User: The target is a bacterial type II secretion system protein E domain-containing protein. Its site combines greasy side chains with strands whose backbones need hydrogen-bond partners. How can a 68-residue minibinder satisfy both?

Target: MVGEIRDAETAEIAVQAALTGHLVLSTLHTNDAAGAISRLLEMGVQDYLLSSSLLGVLAQRLVRRLCPACRKEVAFAGLDVTAAELELQNSNGVQNVWEATGCEACNHTGYLGRVGIFELLPATSEICKVIVQRADAGTIRNLAVRQGMRLLRDDGWDKVRQGVTTLAELLRVTREEA

Starting binder: GNKIFVDVEEDEDSVEVDIKVEEEDDEVVVVFMLKNGKMSLEELVELYIEALEEGIEEDDERRRRHHQ

The predicted pose of the binder on its target:
């Protein structure tokens, strides 16, 4: 059962369906995986029902994929942004990333197709405990990171380093909202 | 605005996920995966990502046909 959750009634229906053995994948519009948990609690979903039914939360963004025919390597040190501005992990020792150029194969955009970047928050026993305690999104996120969750930015950075997409695309989808 | 539609069909021995992508601009989409007693989180995530990749490709092809 799938649908966008917009209110407490819809959220409760999704949880009740899962508790009766149905597969439930439901969407919500939040900035990250931990924020989605907090949003459900704010909407009135009971914490013990959520903690007993949740398997995990997957946050995603889509970025454009670099055209393999015309992408070019550029020196990372020569770019106008720093890893600190992006809060990136594993940026030390990186020499090159890739940029879009444009050719006939990509209609001169430099990009061909799209790819997802992901952040997976598993509902471990520790995560479920803090859900029942009504912890805020920051507490939930920090615990998930300690358990090995990679942020959208981290997954996207891996794809930038591999030449799948560009730093510009990563910035576009992970930029802090005003 | 931006829409990703997820459709799940479940029968005795299989689960099918179909994802339709309708927008160029990507928003953060958060997918709650709830327990059903049959699939692990890892299995559901793999199924979702595969379906998403197919949905993206179908949308890209549809856009090419409309923008000739």
């Amino acid at each position: 059962m799938v649908g966008e959750i917009r209110d407490a009634e819809t959220a409760e229906i999704a949880v009740q369906a899962a508790l009766t053995g149905h597969l439930v994948l439901s969407t919500l519009h939040t900035n990250d995986a931990a924020g989605a948990i907090s949003r459900l609690l704010e909407m009135g979903v009971q914490d013990y029902l959520l903690s007993s039914s949740l398997l995990g939360v997957l946050a995603q963004r889509l970025v454009r994929r670099l055209c393999p025919a015309c992408r070019k390597e550029v020196a990372f040190a020569g770019l106008d942004v720093t890893a600190a501005e992006l809060e990136l992990q594993n940026s030390n020792g990186v020499q090159n990333v890739w940029e879009a150029t444009g050719c006939e194969a990509c209609n001169h955009t430099g990009y061909l197709g799209r790819v997802g970047i992901f952040e997976l928050l598993p509902a471990t026993s520790e995560i479920c405990k803090v859900i029942v305690q009504r912890a805020d999104a920051g507490t939930i996120r920090n615990l998930a990171v300690r358990q090995g969750m990679r942020l959208l930015r981290d997954d996207g950075w891996d794809k930038v380093r591999q030449g799948v997409t560009t730093l510009a695309e990563l910035l576009r989808v992970t930029r802090e909202e005003a | 605005g931006n829409k990703i539609f997820v459709d799940v069909e479940e029968d005795e021995d299989s689960v099918e996920v179909d994802i339709k992508v309708e927008e160029e601009d990507d928003e953060v989409v958060v997918v709650f995966m709830l327990k059903n007693g049959k699939m692990s989180l890892e299995e559901l995530v793999e199924l979702y990502i595969e379906a998403l990749e197919e949905g993206i490709e179908e949308d890209d092809e549809r856009r090419r046909r409309h923008h000739q």

Reply: The binder's third strand pairs with target backbone on both sides, around S26 and L58. Its first two strands cover target L23 and L25, while its helix lies across target L120, F118 and R114. All structures and effects on binding here are computed, not measured.

User: The starting design is the current lead. What does F to T at position 32 do?

Reply: Binder F32, in the third strand, sits among target L28, A36, L40 and V57. The mutation is predicted to be harmless, but is not kept. T32 loses that packing, retains the backbone pairing with target S26 and adds a hydrogen bond there, which may compensate.

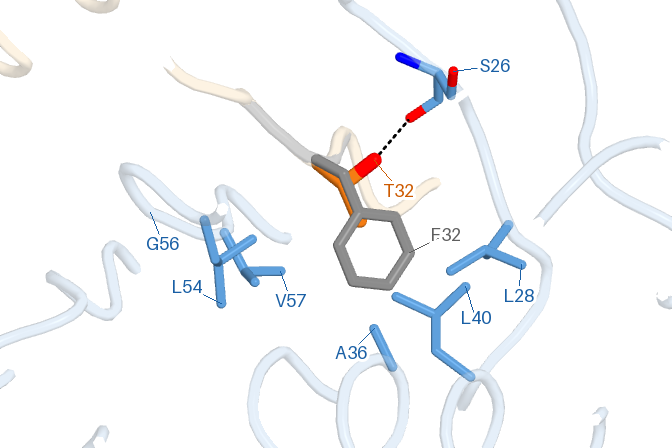
F to T at position 32 near target S26, L28 and L40, with the old side chain gray, the new one orange and target residues blue. Each close-up shows one of several predicted models, with close polar atoms joined by dashes; only those that persist from model to model count as bonds in the text.

User: What about D to L at position 7 with D to Q at position 59?

Reply: Binder D7, in the first strand, has no lasting target contact, and helix residue D59 forms a salt bridge with target R114. By the model, this mutant is about as likely to bind, so the current lead stays. L7 finds no partner, while Q59 hydrogen-bonds to target R114, suggesting that a neutral polar group can serve.

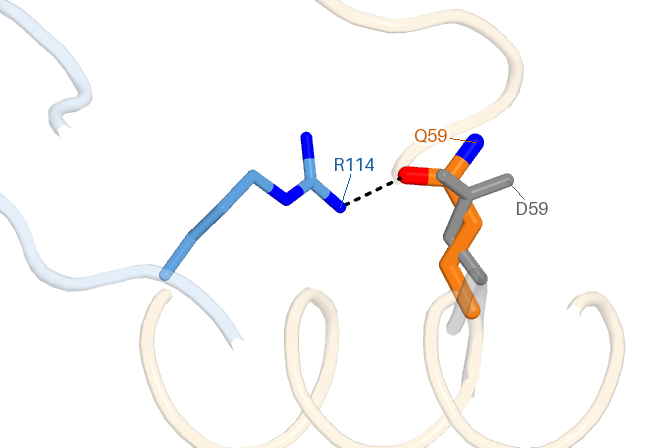
D to Q at position 59, beside target R114.

User: And V to L at position 8 with V to I at position 15?

Reply: These valines, in the first and second strands, both touch target L23, and V8 also meets target L25. The pair is predicted to be neutral and is dropped. Both replacements still reach target L23, and L8 trades target L25 for V2, perhaps an even exchange.

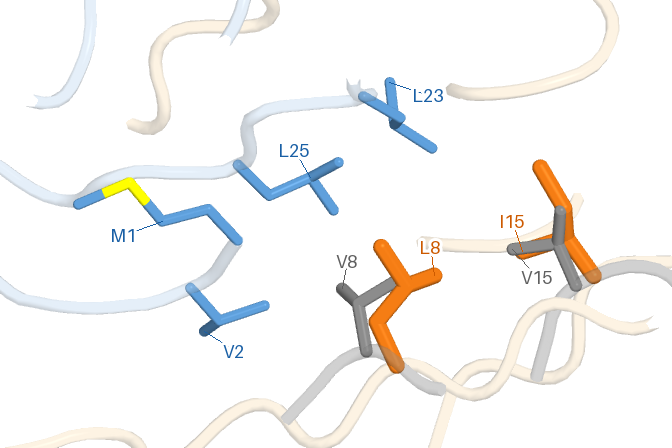
V to L at position 8 and V to I at position 15, near target V2, L23 and L25.

User: How about N to G at position 36 with I to L at position 56?

Reply: Binder loop residue N36 rests against target L23, and helix residue I56 against target L62 and R114. Predicted binding hardly moves, and neither mutation is kept. G36 loses its contact, but L56 holds both partners, and binder V30 and F32 gain target L25 and G56 respectively, possibly balancing the loss.

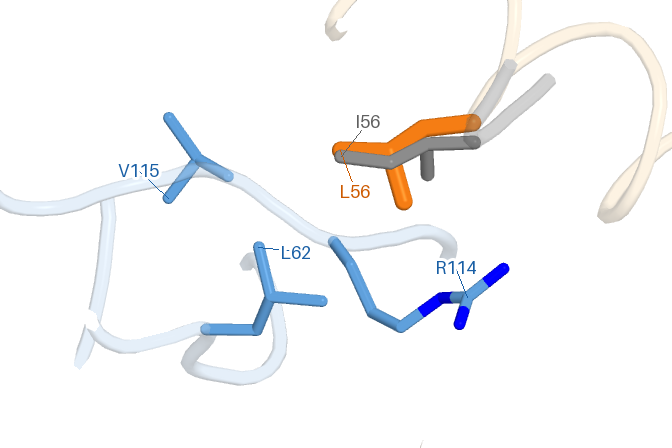
I to L at position 56, with target L62 and R114.

User: What does V to L at position 15 do?

Reply: Binder V15 touches target L23. The swap is predicted to be harmless, leaving the current lead in place. Leucine makes the same contact, as isoleucine does, so the exact branching seems unimportant.

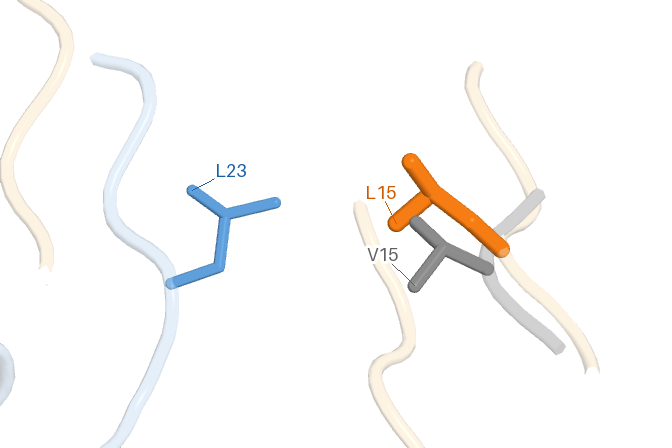
V to L at position 15, beside target L23.

User: And L to I at position 44?

Reply: Binder L44 reaches target L23 from the helix. This mutant is no more or less likely to bind, by the model, and is set aside. I44 preserves the contact, presumably supplying a similar greasy surface.

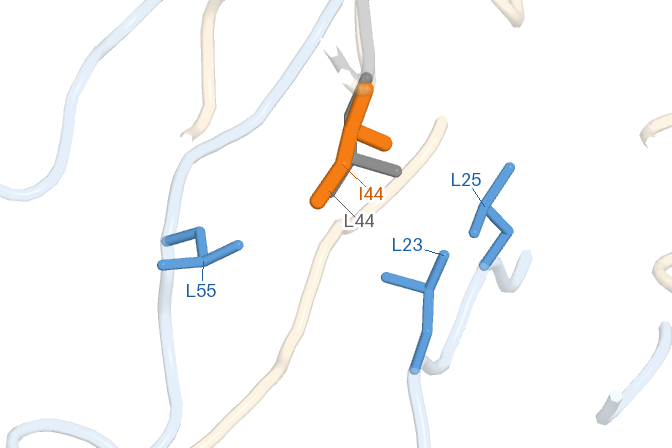
L to I at position 44, near target L23, L25 and L55.

User: What about N to G at position 36 alone?

Reply: Binder N36 leans on target L23. Its replacement is predicted to be neutral and is not adopted. G36 has no stable contact, and binder F32 picks up target G56. The asparagine appears dispensable.

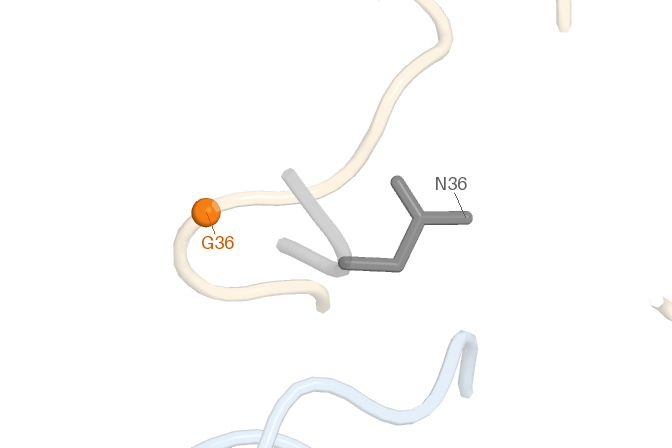
N to G at position 36, with the old binder overlaid on the new pose and no target residue close enough to draw.

User: What happens with Y to R at position 48 and I to F at position 49?

Reply: On the helix, Y48 lies against target L58 and Q60 and hydrogen-bonds to the latter, while I49 meets target F118. The mutant is far less likely to bind, by the model, and is rejected. It cannot be placed reliably on the target, so its contacts are unknown. Burying a charge or crowding in a ring could be responsible, but the two mutations cannot be separated.

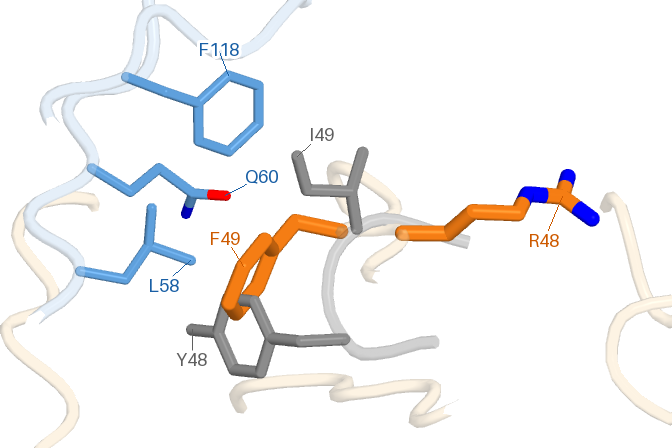
Y to R at position 48 and I to F at position 49, with target L58, Q60 and F118.

User: And L to W at position 34?

Reply: Binder L34, in the loop after the third strand, touches target A18, V24, S53 and L54, and pairs with the V24 backbone. The mutation is predicted to be helpful, and this mutant becomes the current lead. W34 covers target G21, H22, L23 and L55, hydrogen-bonds to the G21 backbone and pairs with the S53 backbone. Tryptophan offers both a broad face and a hydrogen-bond donor, which probably suits this loop region. The third strand also slips by one residue along the target, giving its side chains different partners.

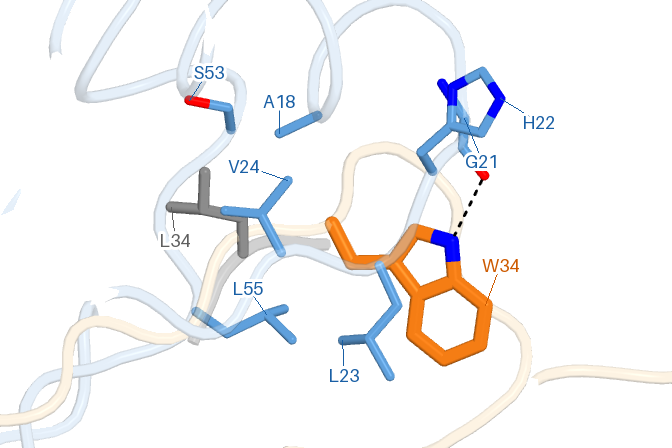
L to W at position 34, among target G21, H22, L23 and L55.

User: On that background, what does V to Q at position 8 do?

Reply: Binder V8 now contacts target V2, L23 and L25. The predicted effect is neutral, so valine stays. Q8 exchanges that packing for a hydrogen bond to the target L23 backbone, apparently of similar worth.

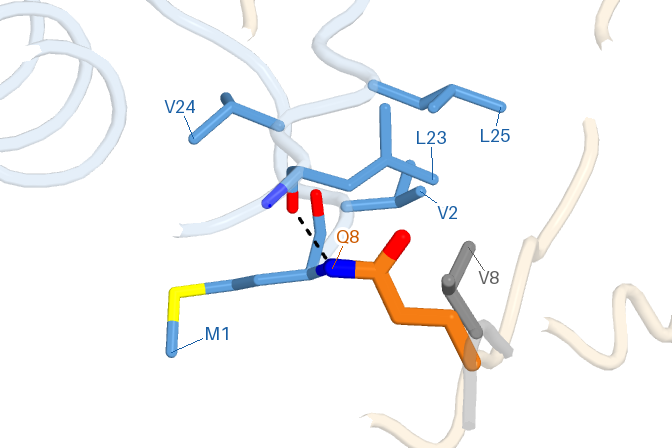
V to Q at position 8, near target V2, L23 and L25.

User: How about N to T at position 2?

Reply: Binder N2, near the chain's beginning, touches target L62. By the model, binding is about equally likely, and the mutation is not retained. T2 has no persistent partner, suggesting that the contact matters little.

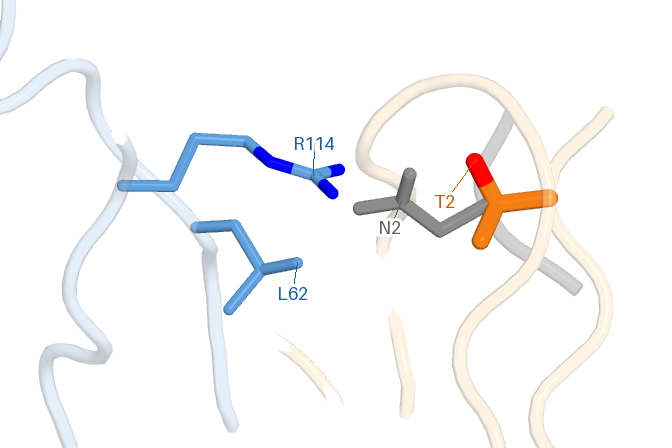
N to T at position 2, with target L62 and R114.

User: And V to I at position 30?

Reply: In the shifted strand, V30 touches target L25 and pairs with the target L58 backbone. Isoleucine is predicted to be harmless but is not carried forward. It keeps both interactions, and its extra carbon seems to find nothing new.

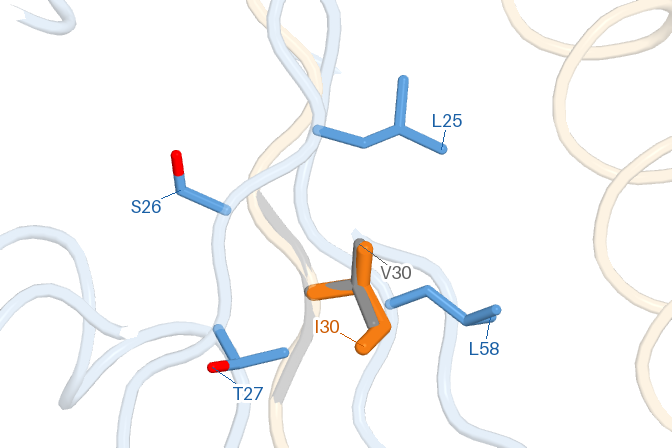
V to I at position 30, near target L25 and L58.

User: What about V to L at position 8 by itself?

Reply: Binder V8 lies against target V2, L23 and L25. Predicted binding is essentially unchanged, as is the current lead. L8 swaps target V2 for M1 and keeps the others, fitting the picture of a tolerant position.

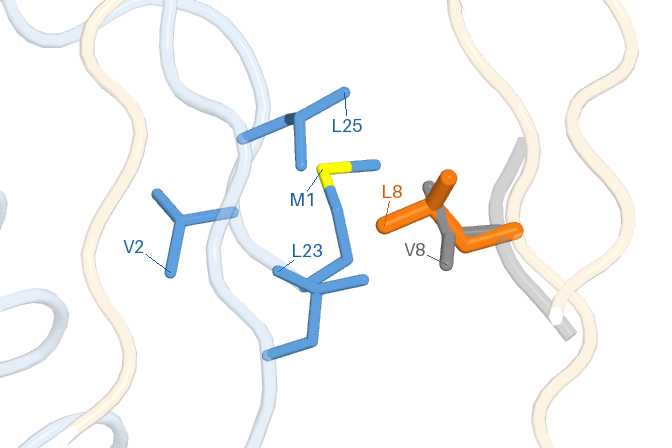
V to L at position 8, near target M1, L23 and L25.

User: What do V to S at position 28 and D to E at position 60 do?

Reply: Third-strand V28 touches target T27 and Q60, pairing with the Q60 backbone. Helix residue D60 forms a salt bridge with target R114 and hydrogen-bonds to its backbone. This mutant is more likely to bind, by the model, and becomes the current lead.

S28 keeps the target Q60 interactions but leaves T27. E60 retains the salt bridge, loses the backbone bond and reaches target G113. Binder I4, V6 and V17 gain contacts on the target L23 and L25 patch, while binder V8 and V15 give some up. Serine may suit its polar neighbor, or glutamate's reach may help, but neither is tested alone.

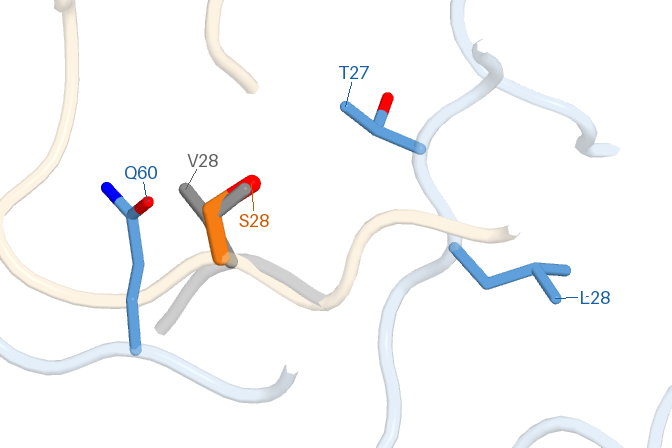
V to S at position 28, with target T27, L28 and Q60.

User: And V to I at position 29 with W to H at position 34?

Reply: Third-strand V29 touches target A59 and pairs with the target L28 backbone, while W34 covers target G21 through L23 and L55. Together the mutations are predicted to be harmful and are discarded. I29 adds target L28, T30 and D32 to its packing, H34 keeps tryptophan's partners, and binder V31 loses target L40. Isoleucine might crowd the strand, or the smaller ring might bury less surface.

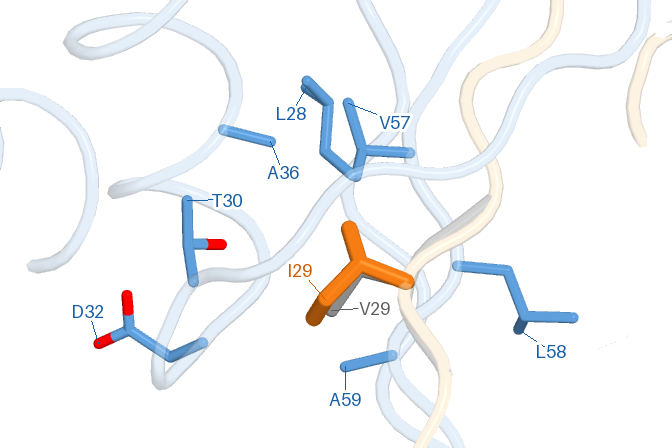
V to I at position 29, among target L28, T30, D32 and A59.

User: How does F to Y at position 32 fare?

Reply: Binder F32 now rests on target L25 and L58, pairing with the backbone of target L55 and G56. By the model, the mutant is less likely to bind, so phenylalanine stays. Y32 occupies the original pocket of target L28, A36, L40 and V57, hydrogen-bonding to the A36 backbone. This suggests that the strand slips back, disturbing the current lead's arrangement. Threonine's neutral result comes from a design without that arrangement to lose.

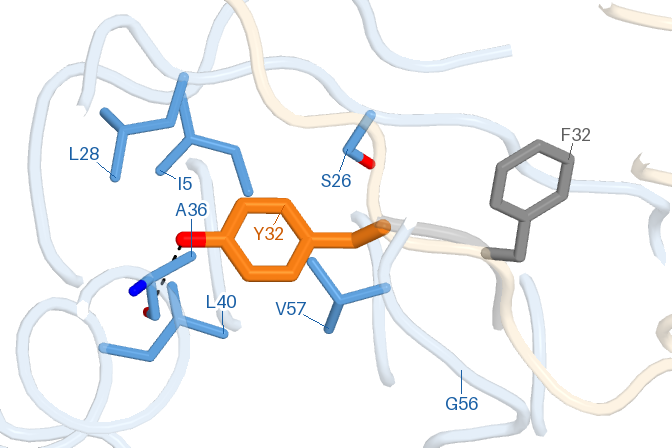
F to Y at position 32, among target L28, A36, L40 and V57.

User: What about M to L at position 33?

Reply: Binder M33, ending the third strand, nestles among target A14, V15, V24, S53 and L54. The mutation is predicted to be harmless, though it is not kept. L33 retains all but target S53, probably filling the pocket adequately. Elsewhere, binder E60 loses its salt bridge to target R114.

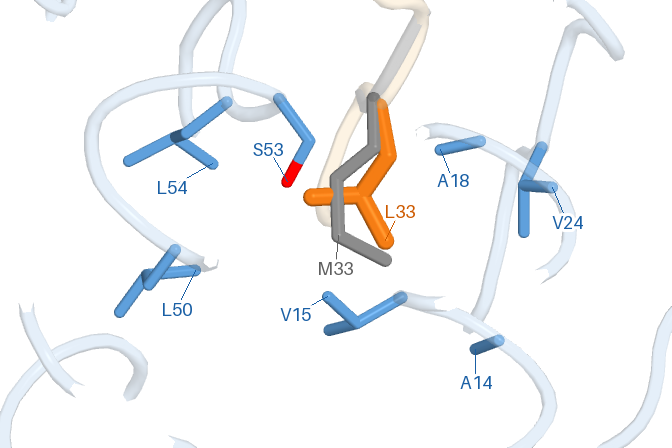
M to L at position 33, among target A14, V15, V24 and L54.

User: And E to V at position 23?

Reply: Binder loop residue E23 touches target L62 and forms a salt bridge with target R114. Valine is predicted to be helpful and joins the current lead. V23 only grazes those residues, and binder V45 loses target L58, so the contacts do not explain the gain.

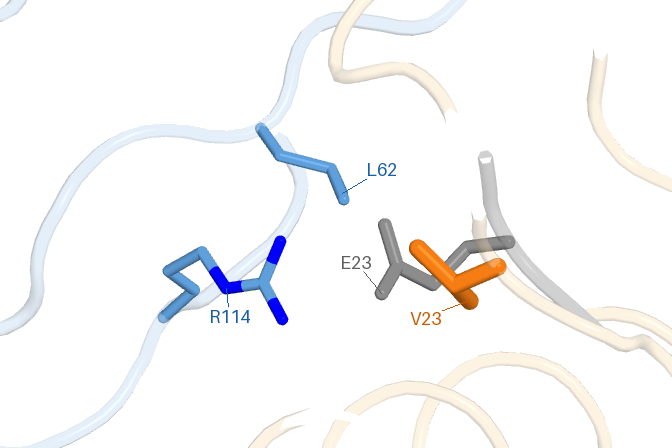
E to V at position 23, near target L62 and R114.

User: Which design comes out best overall?

Reply: It combines E to V at position 23, V to S at position 28, L to W at position 34 and D to E at position 60. By the model, it is far more likely to bind than the starting design, and its interface is confidently predicted.

Final binder: GNKIFVDVEEDEDSVEVDIKVEVEDDESVVVFMWKNGKMSLEELVELYIEALEEGIEEDEERRRRHHQ

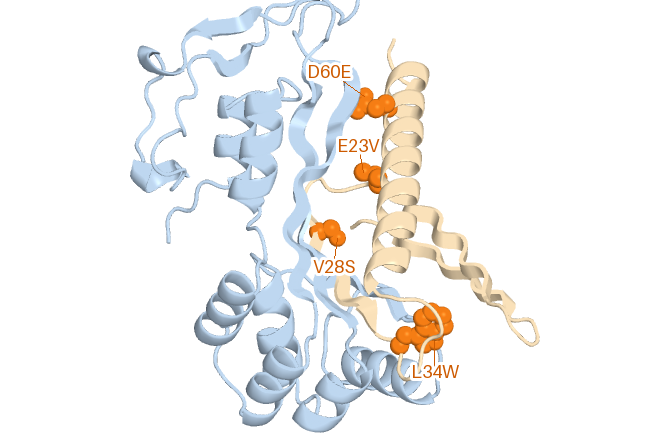
The whole final complex, with the target pale blue, the binder pale orange and side chains that differ from the start as orange spheres.

User: So what does this target want from a binder?

Reply: The predictions favor a strand through binder positions 28 to 33 that pairs with target backbone on both sides. Its side chains are mostly hydrophobic: V31 faces target L28, L40 and V57, F32 covers target L25, and methionine or leucine at 33 fits beside target A14 and V24. Tryptophan is favored at 34, against the target's G21 loop.

On the helix, the favored design places greasy L41, V45, I49 and L52 over target L120 and F118, Y48 against target L58 and Q60, and acidic residues at 59 and 60 near target R114, although glutamine also serves at 59. Binder S28 and E60 are favored as a pair, and valine is preferred to glutamate at 23. Positions 8, 15 and 44, around target L23, tolerate the substitutions tried without predicted gain.

The predictions argue against binder R48 with F49, I29 with H34, and tyrosine at 32 in the shifted strand. Those last two mutants add contacts at a mutated position yet fare worse, so preserving the fit of the whole strand appears to matter more than touching additional residues.